Substitutions in a nanobody against a DUF2087 protein

The target is a DUF2087 domain-containing protein from Catenuloplanes.

Target sequence: MSDADDAAVRTFVRDGRLTAMPGKLSRRRAVLDHLARASFAPGRRYREPEINDILRAWCDGVPGVDHVAIRRYLIDLDILAREDGLYWRAYEA

Starting nanobody, numbered sequentially along the chain: QVQLQESGGGLVQAGGSLRLSCTVSGRTRNSVYMGWFRQAAGKGREFVAAMLINSGTEYHTDSVKGRFTISKDSAKNTMYLQMNSLKPEDTAVYYCAHIRIFDPDTGDVEYANWGQGTQVTVSS

Co-folded model of the target and the binder:
């Protein structure tokens, strides 16, 4: 949405993959919001194996970034919600 | 950048079998799902079968469940659709796809790369 958010995405996302995990929280939120909008259908519930496959597409082969960390950040930042082994987008944008 | 080519379509009698192939070239790093869709004359494109590229979890539309099987050969960059017990209602152009966002309940896709299609005709 903001110019700063767009700049973070341009810096940390190439060809639909992360180049690194941003260290600053504001940039990390912007990048992970982008990832969620580009990865998860609104209103759909996902089981953990499917989430893992989706997240691996963003980080497989990227040093220092793994799908478990991304999944944890998505939950901790309230970008995804989780209940009873199911995940879904916390916000419809 | 991603190029998909279907083959194996043709004319087959009801009750018969056919195997479709889809060969992928180019970059595939952004795809999460691979799958088959079909379009009958005068209708919209509909979901047939899909799988998660990494784990192999399969999804099928109800009308083909038990009759169609999706599979892959990663060494050949090739996906297959084995179609058994074919019915005239299965007549359509079949498209393979590599997909980032997919909803198996609605058949909706986003960020998909499509092949050019192969005709399957099932005669009674």
């Amino acid at each position: 949405m903001s110019d700063a958010d767009d700049a973070a995405v341009r810096t940390f996302v190439r060809d639909g993959r992360l180049t690194a995990m941003p260290g600053k929280l504001s940039r990390r939120r912007a990048v992970l919001d982008h990832l969620a909008r580009a990865s998860f259908a609104p209103g759909r519930r996902y089981r953990e194996p499917e989430i893992n496959d989706i997240l691996r597409a963003w980080c497989d082969g990227v040093p220092g970034v793994d799908h478990v960390a991304i999944r944890r950040y998505l939950i901790d930042l309230d970008i995804l919600a989780r209940e009873d082994g199911l995940y879904w987008r916390a916000y419809e944008a | 950048q991603v190029q998909l080519q279907e083959s194996g379509g043709g004319l087959v009698q009801a009750g018969g079998s056919l195997r479709l192939s889809c060969t992928v070239s180019g970059r595939t790093r952004n795809s999460v799902y691979m799958g088959w869709f079909r379009q009958a004359a005068g209708k919209g494109r509909e979901f047939v079968a899909a799988m998660l590229i990494n784990s192999g979890t399969e999804y099928h539309t109800d009308s083909v469940k038990g009759r169609f099987t999706i599979s892959k050969d990663s060494a050949k960059n090739t996906m297959y659709l084995q179609m058994n017990s074919l019915k005239p209602e299965d007549t359509a152009v079949y498209y393979c796809a590599h997909i980032r966002i997919f909803d198996p309940d609605t058949g909706d896709v986003e960020y998909a790369n499509w092949g050019q299609g192969t005709q399957v005709t099932v005669s009674s």

All structures and changes in binding described here come from prediction, not experiment.

The first variant makes the substitution Ile101Val in the nanobody's CDR3, where isoleucine rests against target residues Ala38, Ser39 and Ala41. Computed binding goes up sharply, and this variant becomes the incumbent, the design to beat. Valine only grazes Ala38, so the contacts do not explain the gain.

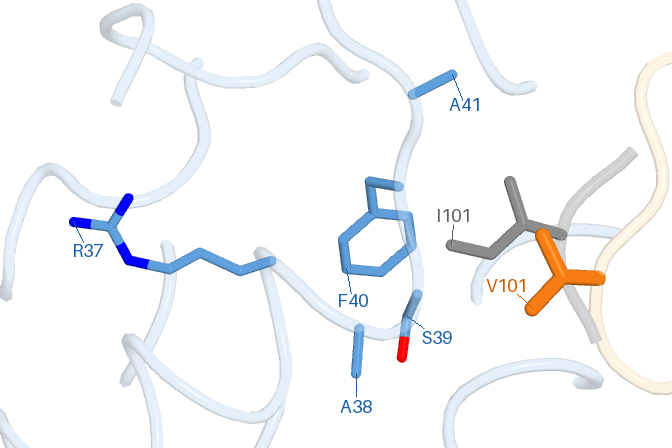
Ile101Val beside target residues Arg37 to Ala41, with the old side chain gray, the new one orange and the target blue. In every panel, a dashed line is a polar contact in that particular model; the discussion ignores those that don't recur across predictions.

The next variant pairs Asn54Asp in CDR2, where asparagine lies against the target's Asp53, with Val101Ile, which replaces the lightly touching valine. The pair is predicted to be very harmful. Isoleucine regains its former contacts, and Asp54 puts a negative charge beside Asp53. Repulsion is plausible, but undoing the previous gain could alone account for the loss.

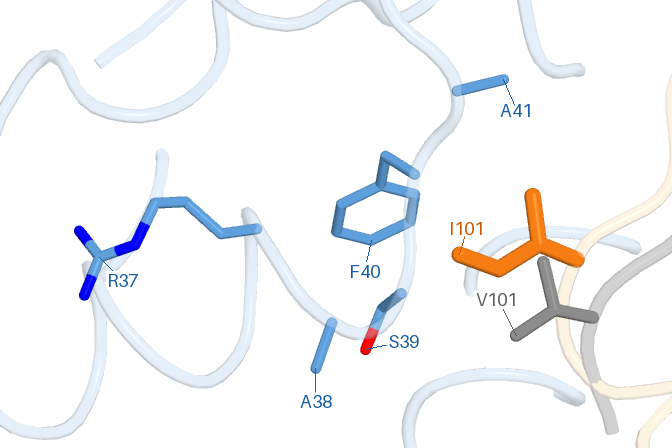
Val101Ile beside target residues Arg37 to Ala41.

Pro104Thr replaces a CDR3 proline that leans on the target's Arg44. Computed binding falls steeply, and no reliable bound arrangement emerges. Proline restricts the backbone, so it may hold this loop in a shape that fits the target.

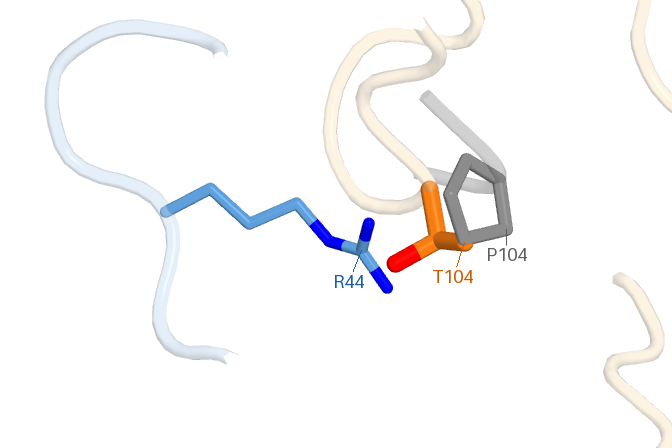
Pro104Thr near the target's Arg44.

Three aromatic side chains arrive together in Leu52Phe, Asn54Tyr and Pro104Trp. The outgoing leucine contacts the target's Glu50 and Asp53, the asparagine Asp53, and the proline Arg44. This combination is predicted to be severely harmful, leaving the docking uncertain. Added bulk or the loss of proline could be responsible, but the effects cannot be separated.

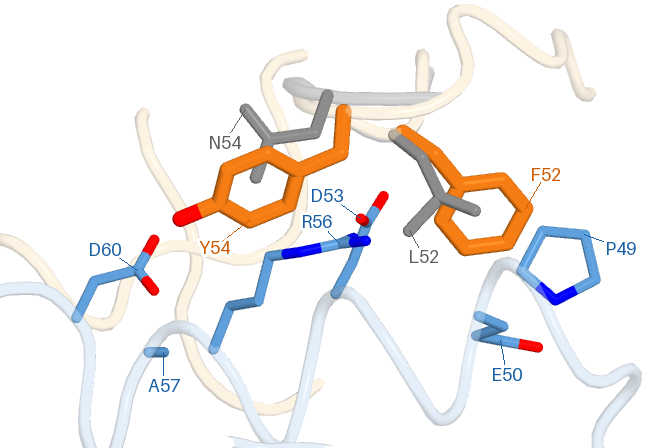
Leu52Phe and Asn54Tyr, laid onto the incumbent's pose, near target residues Glu50, Asp53, Arg56 and Ala57.

Leu52Asn changes only the CDR2 leucine that lies against the target's Glu50 and Asp53. Computed binding drops far below the incumbent's, again without a dependable complex. Although those neighbors are acidic, their side chains also contain nonpolar carbons, which a shorter, polar asparagine may cover poorly.

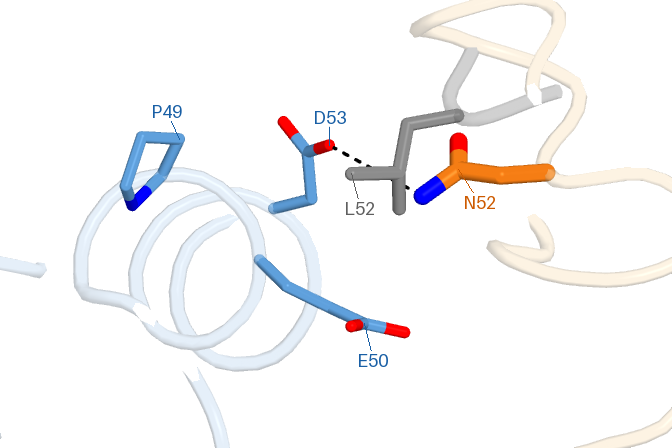
Leu52Asn near target residues Pro49, Glu50 and Asp53.

In CDR2, Ser55Asp replaces a serine that hydrogen-bonds to the target's Asp53 through both backbone and side chain. The substitution is predicted to be harmful. Aspartate keeps the backbone bond and touches the target's Pro49, but the side-chain bond disappears. The likely reason is that a hydroxyl can donate a hydrogen bond to Asp53, whereas a charged carboxylate cannot.

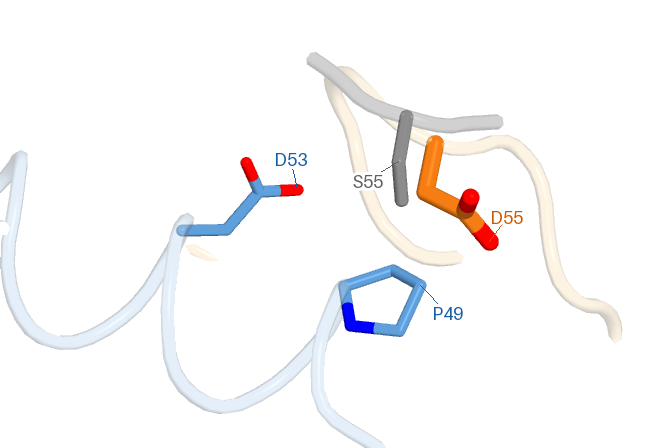
Ser55Asp near target residues Pro49 and Asp53.

Leu52Phe now appears alone, at the position facing the target's Glu50 and Asp53. Computed binding goes down heavily, and the nanobody finds no convincing placement. Hydrophobicity is evidently not enough here, perhaps because a broad, rigid ring does not fit the space leucine occupies.

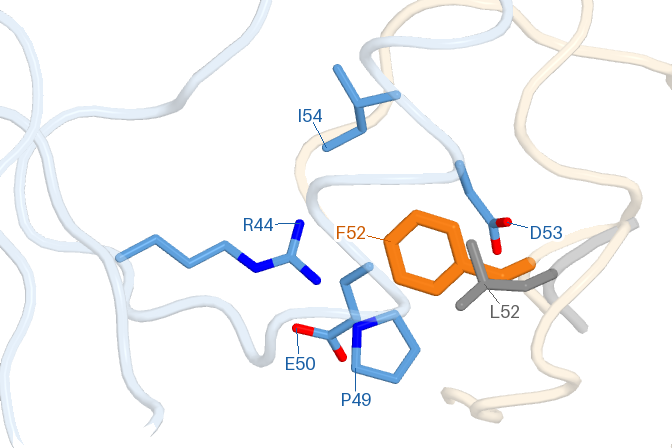
Leu52Phe among target residues Arg44, Glu50, Asp53 and Ile54.

Asn54Arg replaces the asparagine beside the target's Asp53. It is predicted to be very helpful, giving a new incumbent. Arginine extends along the target's Arg56 and Ala57 and forms a salt bridge with Asp60, while the nanobody's Val101 and Tyr111 gain contacts with target residues Ala41 and Ala38, respectively. Reach and charge together probably outweigh the proximity of the target's like-charged Arg17.

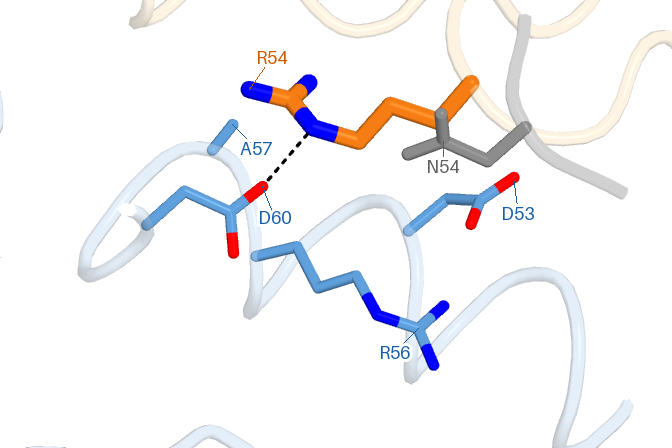
Asn54Arg near target residues Asp53, Arg56, Ala57 and Asp60.

Another variant combines Met34Gly in CDR1, Thr57Ile in CDR2 and Asp103Asn in CDR3. Neither the methionine nor the threonine has a consistent target contact, and the aspartate only brushes the target's Arg44. Computed binding goes up, and all three are carried forward. Gly34 makes no steady contact either, Ile57 just reaches the target's Pro49, and Asn103 settles against Arg44. The nanobody's Arg27 also gains a salt bridge to the target's Asp15. No single substitution can be credited.

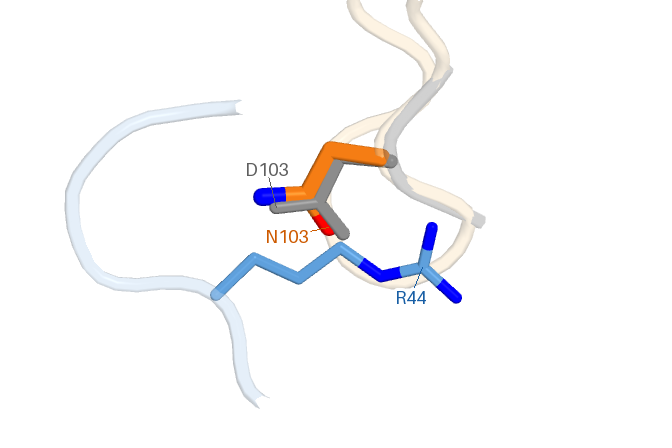
Asp103Asn beside the target's Arg44.

Asn30Pro alters a CDR1 asparagine that hydrogen-bonds to the backbone of the target's Asp15 and touches Arg17. The change is predicted to be harmful. Proline contacts the target's Arg17 and Ala57, but the hydrogen bond is gone, as is the salt bridge from the nanobody's Arg27. The added packing apparently cannot replace these polar links.

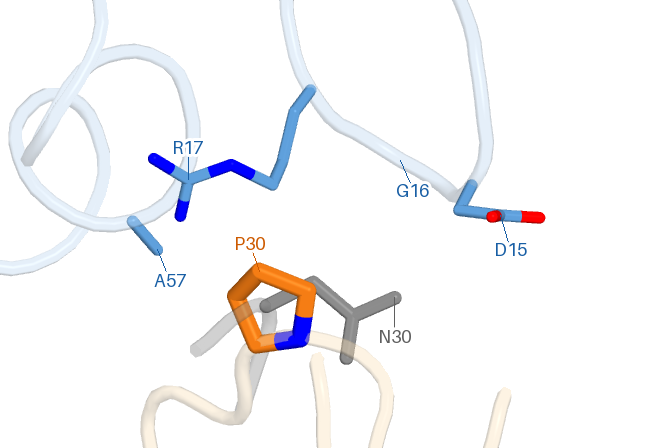
Asn30Pro near target residues Asp15, Gly16, Arg17 and Ala57.

Leu52Met and Val101Leu are made together. In the incumbent, Leu52 touches the target's Glu50, and Val101 touches Ser39 and Ala41. Computed binding rises, and this variant takes over as incumbent. Met52 spans the target's Glu50, Asp53 and Ile54, while Leu101 covers Ala38 through Ala41. The nanobody's Tyr59 gains a hydrogen bond to the target's Arg44, though its Tyr33 loses one to Glu50. Both new side chains are nonpolar and lack a branch next to the backbone, which may help them follow the surface, but their separate contributions are unknown.

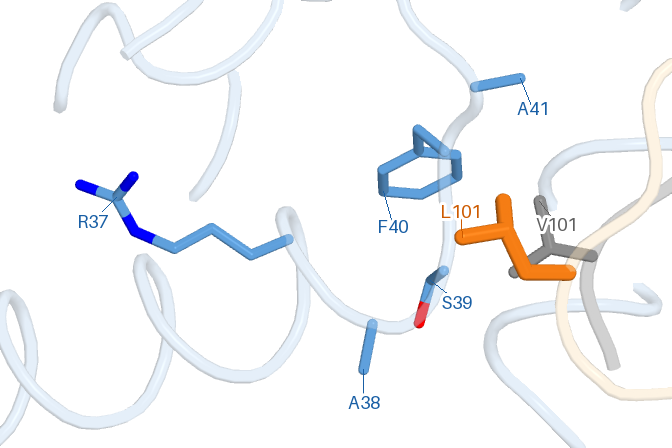
Val101Leu beside target residues Arg37 to Ala41.

Arg54Gln replaces the arginine bridging to the target's Asp60, and Asn103Tyr replaces an asparagine now resting on the target's Ala41. Together they are predicted to be very harmful. The nanobody shifts position, with Gln54 scarcely reaching the target's Asp53 and Tyr103 lying against Arg37 and Ala38. Losing the salt bridge is a likely cause, given the earlier gain from arginine, though the tyrosine may contribute.

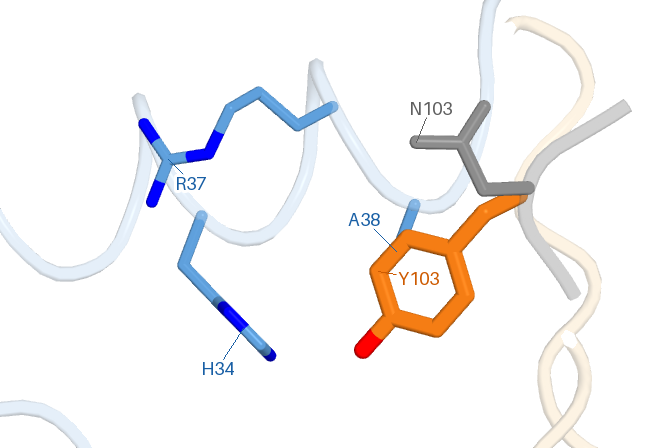
Asn103Tyr near target residues His34, Arg37 and Ala38, with the old nanobody laid onto the new pose.

Tyr59Gln and Arg100Asn alter CDR2 and CDR3. The tyrosine hydrogen-bonds to the target's Arg44 and Glu50, while the arginine bonds to the backbone of the target's Gly16 and lies against Trp58. Computed binding goes down a long way. Gln59 keeps only the Glu50 bond, and Asn100 makes just glancing contact with the target's Ala38 and Ser39. Both replacements probably lack the necessary reach, and either could drive the loss.

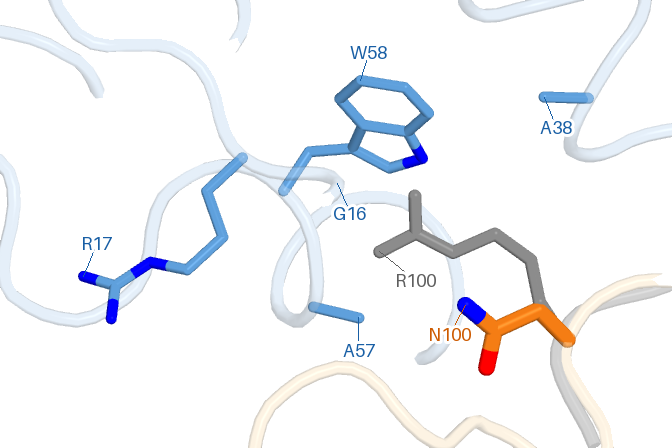
Arg100Asn near target residues Gly16, Arg17, Ala38 and Trp58.

A further variant carries Asn30Gln, Met52Lys and Tyr59Ala. On the target, the asparagine bonds to the Asp15 backbone, the methionine covers Glu50, Asp53 and Ile54, and the tyrosine bonds to Arg44 and Glu50. The set is predicted to be severely harmful and yields no trustworthy complex. Lysine might seem suited to acidic neighbors, but any benefit is hidden in a variant that also removes the tyrosine's bonds and lengthens the asparagine.

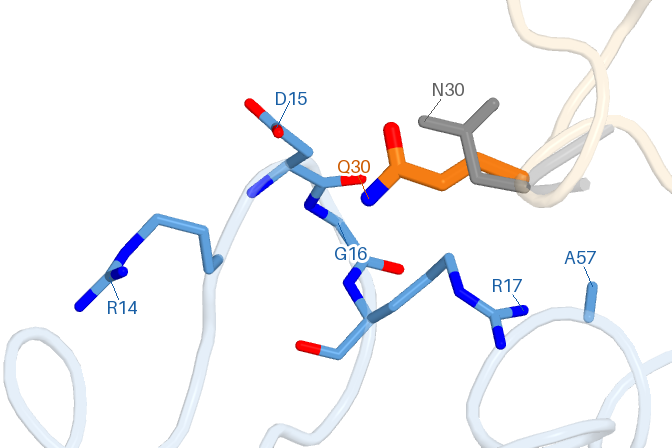
Asn30Gln, laid onto the incumbent's pose, near target residues Asp15, Gly16 and Arg17.

Met52Pro changes only the methionine lying across the target's Glu50, Asp53 and Ile54. Computed binding collapses, with no well-defined docking. Proline probably cannot cover the same surface and may also distort CDR2.

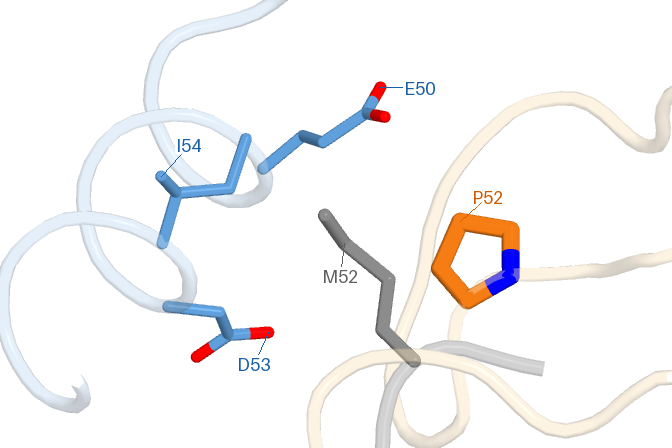
Met52Pro near target residues Glu50, Asp53 and Ile54.

Tyr111Phe removes the hydroxyl from a CDR3 tyrosine that touches the target's Ala38. It is predicted to be harmless but brings no clear gain, so the incumbent stays. Phenylalanine keeps the contact, suggesting that the hydroxyl adds little.

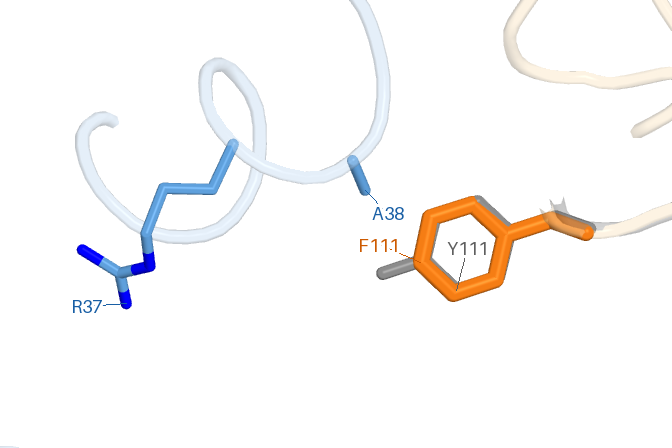
Tyr111Phe near target residues Arg37 and Ala38.

The best design overall carries Met34Gly, Leu52Met, Asn54Arg, Thr57Ile, Ile101Leu and Asp103Asn. Its interface is modelled with confidence, and its predicted binding is far better than the starting nanobody's.

Final sequence: QVQLQESGGGLVQAGGSLRLSCTVSGRTRNSVYGGWFRQAAGKGREFVAAMMIRSGIEYHTDSVKGRFTISKDSAKNTMYLQMNSLKPEDTAVYYCAHIRLFNPDTGDVEYANWGQGTQVTVSS

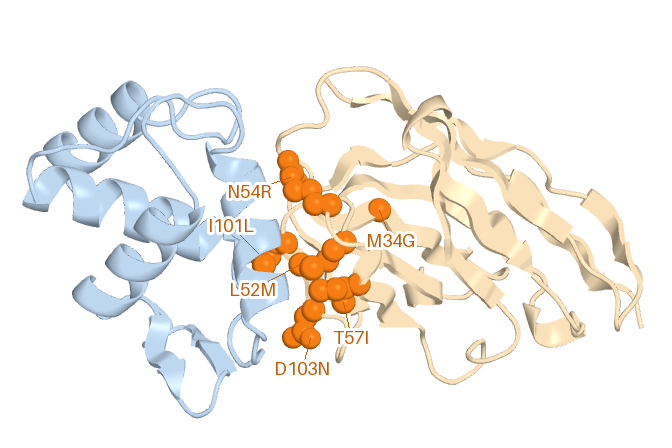
The final complex, with the target pale blue, the nanobody pale orange and side chains that differ from the start as orange spheres.

Against this target, the predictions favor a binder that meets the helix around Asp53 with three kinds of side chain. Nanobody position 54 wants a long, positive arginine reaching the target's Asp60, position 55 a small hydrogen-bond donor for Asp53, and position 52 a flexible, nonpolar methionine or leucine against Glu50 and its neighbors. In CDR3, they favor leucine or valine over isoleucine at 101, beside the target's Ala38 to Ala41, and proline at 104, against Arg44. Either tyrosine or phenylalanine serves at 111.

The predictions also favor keeping the nanobody's Asn30 for its bond to the target's Asp15 backbone and, on evidence from combined substitutions only, its Tyr59 and Arg100. They argue against phenylalanine, asparagine or proline at 52, aspartate at 55, proline at 30 and threonine at 104.